# Mutating a minibinder against MenX

The target was MenX, a menaquinone biosynthesis related protein from Cystobacterineae, or possibly one domain of it. The site lay near the end of the sequence, where a helical stretch leads into a short strand.

Target sequence: MVRQMVVMGIVAMGVTAWAAESSPPPSKPQGPSPSRSGHLPINGLKLYYEVYGELGKSKTAPLLLIPGAFLSTDSMKPWVAAFAAKRSVIVFDQQGHGRTADTSRKMSYEQFGDDAAALLRALKVERADVMGYSQGGGVALQLALRHPTLVNSLW

Starting 64-residue minibinder: MEFTIRGFVDYVMENFVSAHLKKESVTDEFVRWRAVLTDPRGRRHFFEVLLFRNGRIRMTPAPP

The predicted pose of the binder on its target:
Amino acid sequence: MVRQMVVMGIVAMGVTAWAAESSPPPSKPQGPSPSRSGHLPINGLKLYYEVYGELGKSKTAPLLLIPGAFLSTDSMKPWVAAFAAKRSVIVFDQQGHGRTADTSRKMSYEQFGDDAAALLRALKVERADVMGYSQGGGVALQLALRHPTLVNSLW
Amino acid sequence: MEFTIRGFVDYVMENFVSAHLKKESVTDEFVRWRAVLTDPRGRRHFFEVLLFRNGRIRMTPAPP
């Protein structure tokens, strides 16, 4: 699966950029702390989310990070660390991952795209830059298709 | 080239290390994106990407 090797390379580049920005390297595995976190009722889920930085005051749109198949907000900490010093970052746990409990609802890119949109609206975010990898890329495209006014760019 | 959304994700993952799509316009029929896809050798490839309401994608070469 050459694609998995390619995805790992991108993550490594992001971690390198984070380190080059002189983030304080604690002796413990710590990243920045979220400014907001918790659960929101989103399309029948109790969706866990984290916000880093302040929403709504910057000219730069917040960055929404959409995790891949087996990732959660805990797994996304290095990616958050790479971006949160320079912009607001939103990350969340998909249905059945991390701190977001599963339901009987069918999982699909379409539904996960609608969940992301509902989260952005609940946080009063009018537009975001969206980063998704692997299966998160399919979710990002569904978000952009079904809710185009919310998406400024895709990474 | 033409794809489903899943097919596009698979194609990008098989052939490129990253993709960046910037929204250019929205019409009743599609969302138009300017795309920069970077291959494993670091070379950048530029495309227009049309994302249609039915979930189909059309990607054609574009100038930088």

All structures and binding effects here were inferred by computation, not observed in experiments. Each mutant was made from the best design so far, called the template, and every mutation was in the binder.

## Leu21 to Arg

With Leu21 changed to Arg, binding was expected to decrease. Leu21, in the binder's second strand, lay against target Leu154 and shared a backbone hydrogen bond with it. The mutant could not be placed reliably, perhaps because a charged side chain suited this greasy spot poorly. The template stayed.

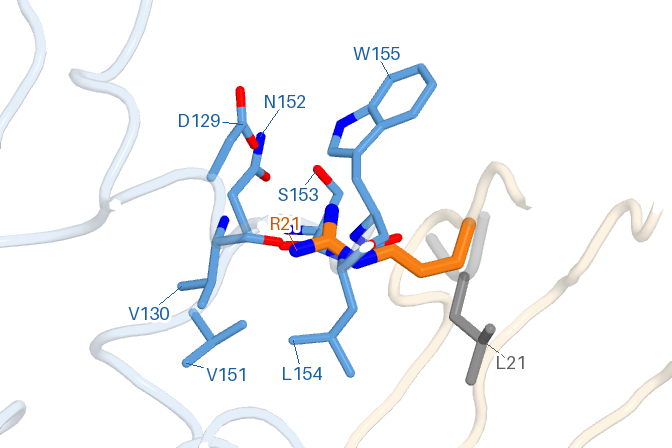
Leu21 to Arg, overlaid on the earlier pose near target Ser153, Leu154 and Trp155, with the old side chain gray, the new one orange and target residues blue. Dashes in these pictures mark polar contacts in a single prediction; only those that persist from model to model count as bonds in the text.

## Lys22 to Arg

Lys22 to Arg was flagged as making little difference to predicted affinity. Both side chains only grazed target Asn152 and Ser153, so there was probably little to gain or lose. Binder Lys23 also came near the like-charged target Arg127. The mutation was not kept.

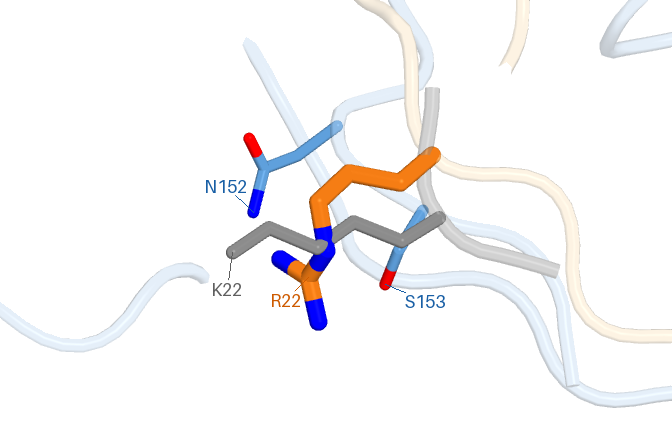
Lys22 to Arg beside target Asn152 and Ser153.

## Met13 to Gln, Ser18 to Phe and His20 to Arg

In the mutant combining Met13 to Gln, Ser18 to Phe and His20 to Arg, predicted recognition of MenX was better. Position 13, in the first helix, traded target Ser134 for Tyr109. Position 18 had no lasting contact before or after, and position 20 stayed against target Trp155. Binder Leu21 lost its packing against target Leu154.

These contacts did not clearly explain the gain, and no single mutation could be credited. All three entered the template.

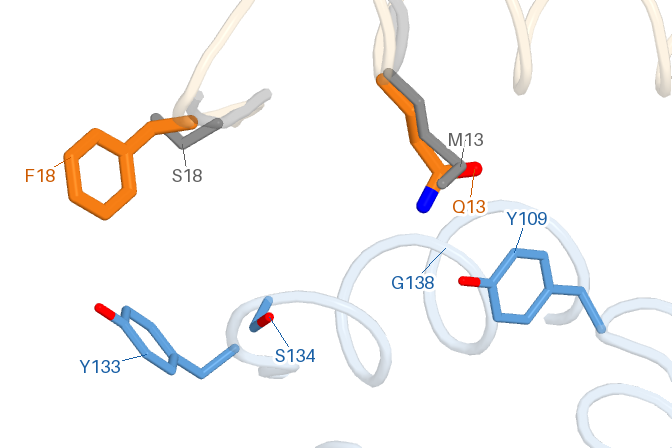
Met13 to Gln and Ser18 to Phe, with the old binder overlaid on the new pose and target Tyr109, Tyr133, Ser134 and Gly138 drawn.

## Leu51 to Met

Set against the Leu51 to Met mutant, the template was predicted to be much the better binder. Leu51, in the fourth strand, rested on target Leu145 and Pro148. Methionine is also hydrophobic, but longer and more flexible. It gave no dependable binding mode, suggesting that shape mattered here.

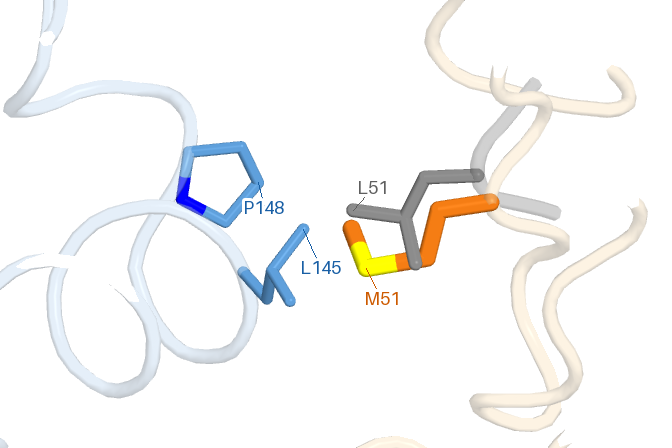
Leu51 to Met beside target Leu145 and Pro148.

## Leu21 to Met

Introducing Leu21 to Met was predicted to weaken binding sharply. In this template, Leu21 touched target Leu141 while its backbone bonded to target Leu154, linking the site's helix and strand. The mutant had no convincing placement, possibly because unbranched methionine filled that space less well.

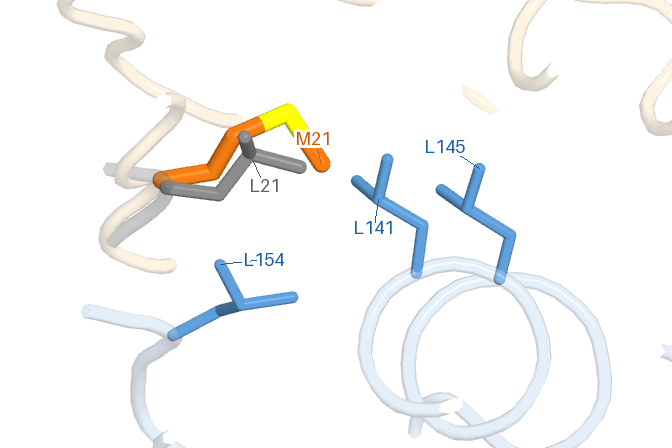
Leu21 to Met, overlaid on the earlier pose near target Leu141, Leu145 and Leu154.

## Leu21 to Lys

Once Leu21 became Lys, binding was expected to fall far below the template's. No reliable complex emerged. Putting an amino group where leucine had met target Leu141 would probably strip water from a charge without giving it a partner.

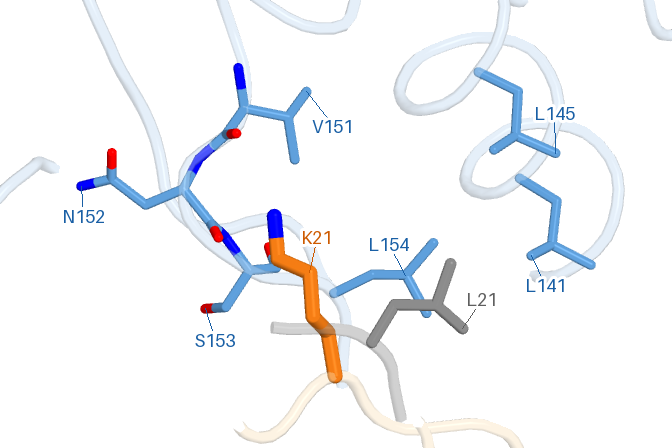
Leu21 to Lys, overlaid on the earlier pose near target Leu141, Leu145 and Leu154.

## Phe18 to Met, Arg20 to Lys and Leu21 to Val

Phe18 to Met, Arg20 to Lys and Leu21 to Val were together flagged for a large predicted affinity loss. Phe18 had made no steady contact, whereas Arg20 had met target Trp155 and Leu21 target Leu141. With the mutant's placement uncertain, the loss could not be divided among the three mutations.

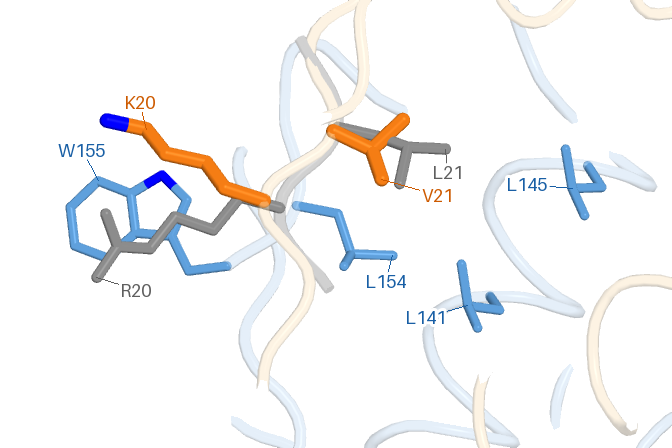
Leu21 to Val and Arg20 to Lys with target Leu141, Leu145, Leu154 and Trp155.

## Ile5 to Thr

In the Ile5 to Thr mutant, modelled recognition was poorer. Ile5, in the first helix, reached target Leu145 and Arg146, but threonine reached only Leu145. The smaller, more polar side chain probably covered less of the target helix, and Ile5 stayed.

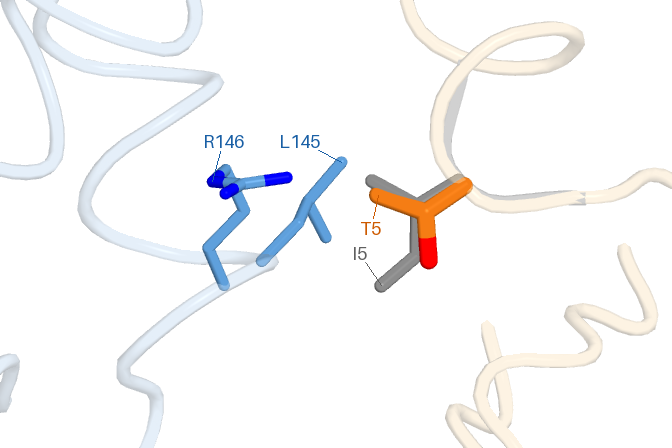
Ile5 to Thr near target Leu145 and Arg146, with the old binder overlaid on the new pose.

## Leu21 to Val

With Leu21 to Val made alone, the template was predicted to remain the better binder by far. Again there was no trustworthy pose; valine may have been too short to reach target Leu141. This mutation could have sufficed for the loss in the earlier triple containing it, though that did not clear the other two.

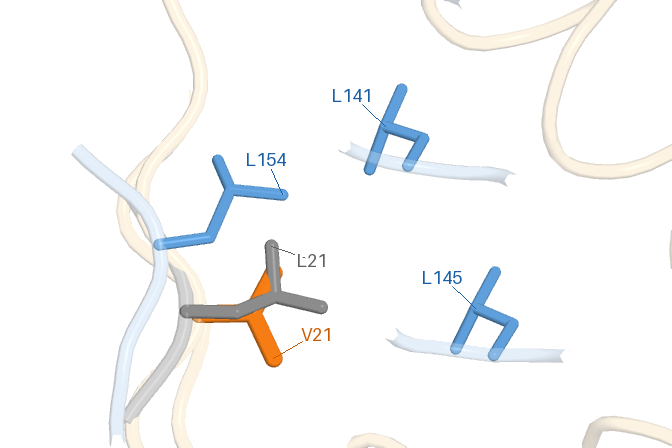
Leu21 to Val, overlaid on the earlier pose near target Leu141, Leu145 and Leu154.

## Leu51 to Phe

Introducing Leu51 to Phe greatly weakened computed binding. The binder no longer settled into a credible position. A rigid aromatic ring may have been too bulky for the space leucine occupied against target Leu145 and Pro148.

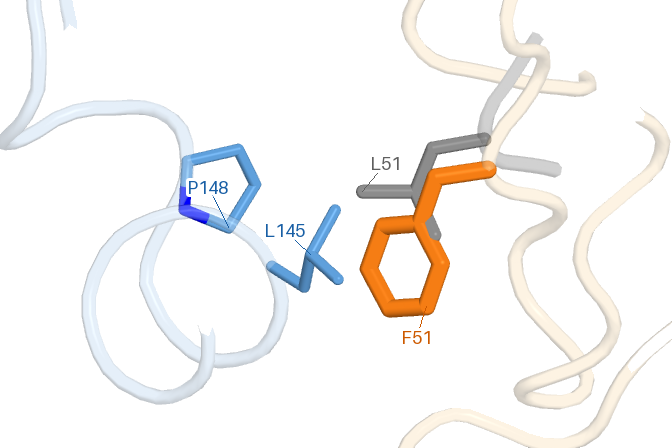
Leu51 to Phe beside target Leu145 and Pro148.

## Leu51 to Ile

With Leu51 changed to Ile, binding was expected to decrease steeply, and no reliable pose was found. Isoleucine matches leucine in size but branches closer to the backbone. Together with the methionine and phenylalanine mutants, this suggested that target Leu145 and Pro148 favored leucine's particular shape.

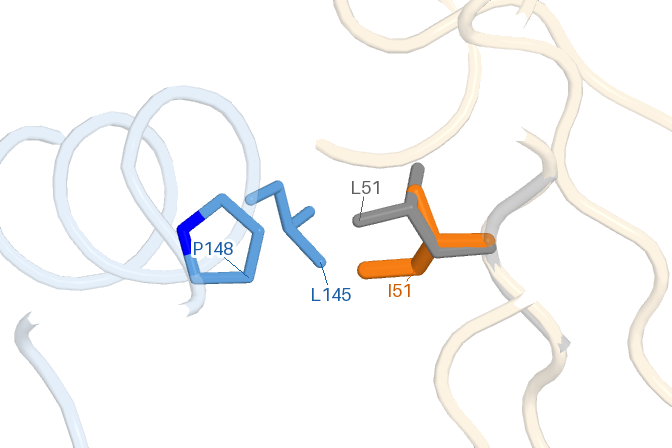
Leu51 to Ile, overlaid on the earlier pose near target Leu145 and Pro148.

## Lys23 to Tyr

Lys23 to Tyr was flagged for a large loss of predicted affinity. Lys23, in the second strand, hydrogen-bonded to the backbone of target Pro148 and Val151, while its own backbone paired with target Asn152. The mutant could not be positioned with confidence. Lysine's flexible, positive tip suits exposed carbonyls near a helix end, a role tyrosine probably could not fill.

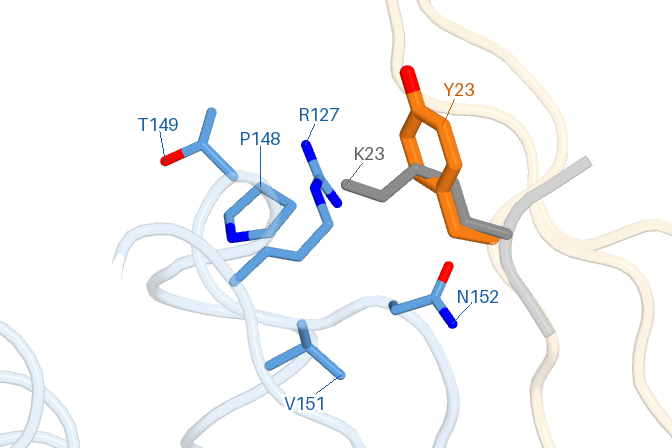
Lys23 to Tyr with target Arg127, Pro148, Val151 and Asn152.

## Ile5 to Val, Phe18 to Leu and Arg20 to Glu

In the mutant carrying Ile5 to Val, Phe18 to Leu and Arg20 to Glu, predicted recognition was poorer. Val5 kept target Leu145 but lost Arg146, as threonine had. Leu18 made no steady contact, and Glu20 still lay against target Trp155. Shortening position 5 was a plausible cause, but the other mutations, including a charge reversal, could have contributed. None was kept.

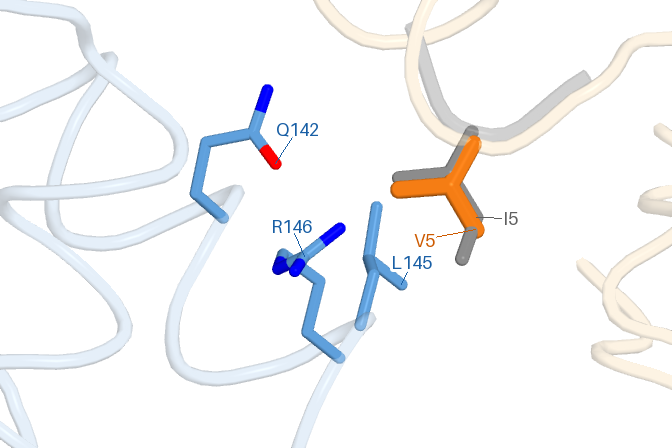
Ile5 to Val near target Gln142, Leu145 and Arg146.

## Gln13 to Met

The Gln13 to Met mutant was predicted to outperform the template, and replaced it. Glutamine had touched target Tyr109, whereas the restored methionine lay over target Gly138. Glycine leaves a shallow opening on a helix, which a flexible nonpolar side chain may cover better than a polar amide.

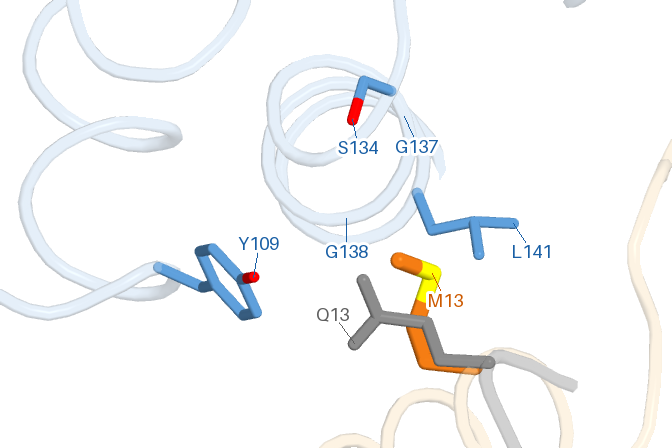
Gln13 to Met with target Tyr109, Gly137, Gly138 and Leu141.

## Ala19 to Phe

Introducing Ala19 to Phe was predicted to improve binding greatly. Alanine, in the second strand, had only brushed target Leu154 and Trp155. Phenylalanine reached target Gly137 and Leu141, and binder Met13 also gained contact with Gly137. The ring probably filled space left empty beside the target helix. This mutant became the template.

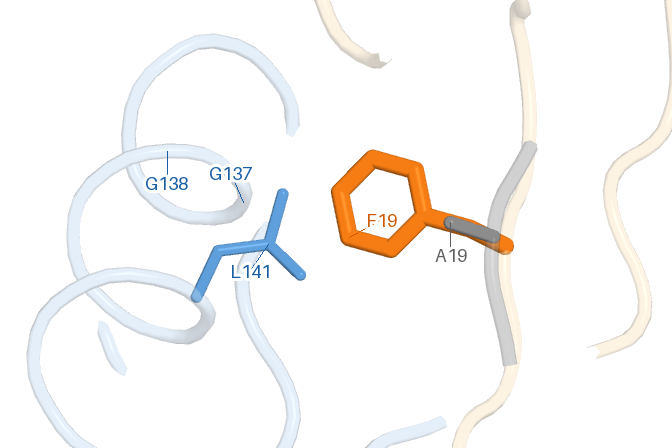
Ala19 to Phe with target Gly137, Gly138 and Leu141.

## Arg20 to Leu, Leu21 to Met and Leu51 to Ile

Once Arg20 to Leu, Leu21 to Met and Leu51 to Ile were combined, binding was expected to drop far below the template's. Leu20 stayed on target Trp155. Met21 kept the backbone bond but leaned on target Leu154 instead of Leu141, while binder Ile51 and Trp33 both lost target Pro148.

The mutations at 21 and 51 had each been costly alone on an earlier template, making them likely contributors. Leu20's effect remained unknown.

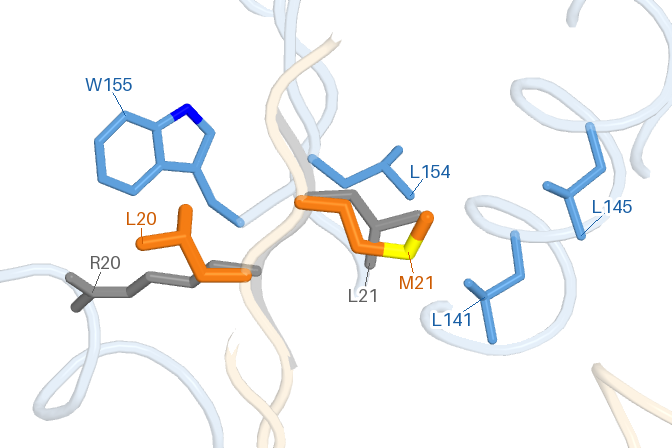
Leu21 to Met and Arg20 to Leu with target Leu141, Leu145, Leu154 and Trp155.

## Arg20 to His

Arg20 to His was flagged for a predicted affinity gain and was kept. Both residues lay against target Trp155, but with histidine restored, binder Phe19 also packed against Trp155 and binder Leu21 regained its packing with target Leu154. Binder Val9 lost target Tyr109. The compact ring may have let the two strands fit more closely.

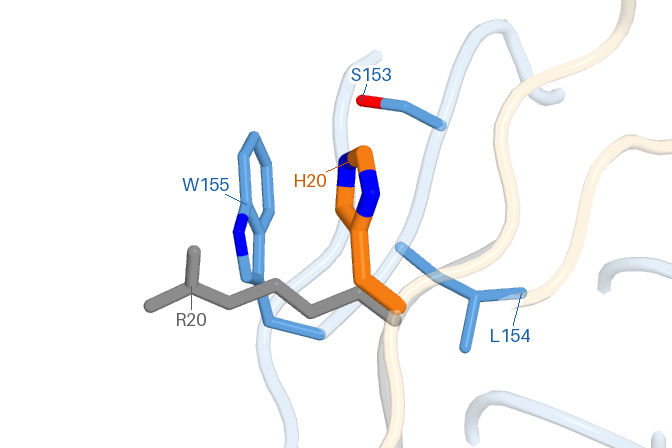
Arg20 to His beside target Ser153, Leu154 and Trp155.

## The final design

That last mutant was the best overall: MEFTIRGFVDYVMENFVFFHLKKESVTDEFVRWRAVLTDPRGRRHFFEVLLFRNGRIRMTPAPP

It was predicted to bind far better than the start, with a confidently modelled interface. Because Met13 and His20 had returned, only Ser18 to Phe and Ala19 to Phe remained as changes. Phe19's predicted benefit was isolated by a single mutant, whereas Phe18 was never tested alone and made no steady contact.

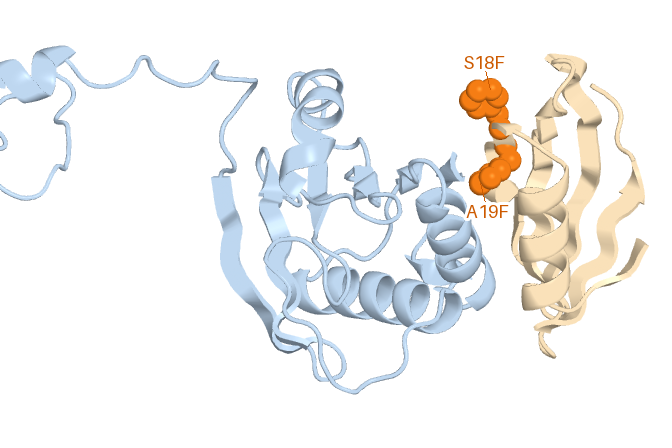
The final complex, with the target pale blue, the binder pale orange and the side chains that differ from the start as orange spheres.

## What MenX wanted from a binder

The predictions favored a binder strand whose backbone paired with target Asn152 and Leu154. Along it, they favored a large hydrophobic ring at 19 facing target Gly137 and Leu141, histidine over arginine at 20 against target Trp155, leucine at 21, and lysine at 23 to reach the target backbone.

Over the target helix, they favored nonpolar cover: binder Met13 on target Gly137 and Gly138, binder Ile5 on target Leu145 and Arg146, and binder Leu51 on target Leu145 and Pro148. Binder Phe8, Val9, Val12, Val31, Trp33 and Ile57 added packing, and binder Arg6 formed a salt bridge with target Glu110, though none of these was varied.

The changes to avoid, by these predictions, were a charge at 21, tyrosine at 23, glutamine at 13 and a smaller polar residue at 5. Even conservative hydrophobic swaps at Leu21 and Leu51 were disfavored, with every one tried bringing a large predicted loss.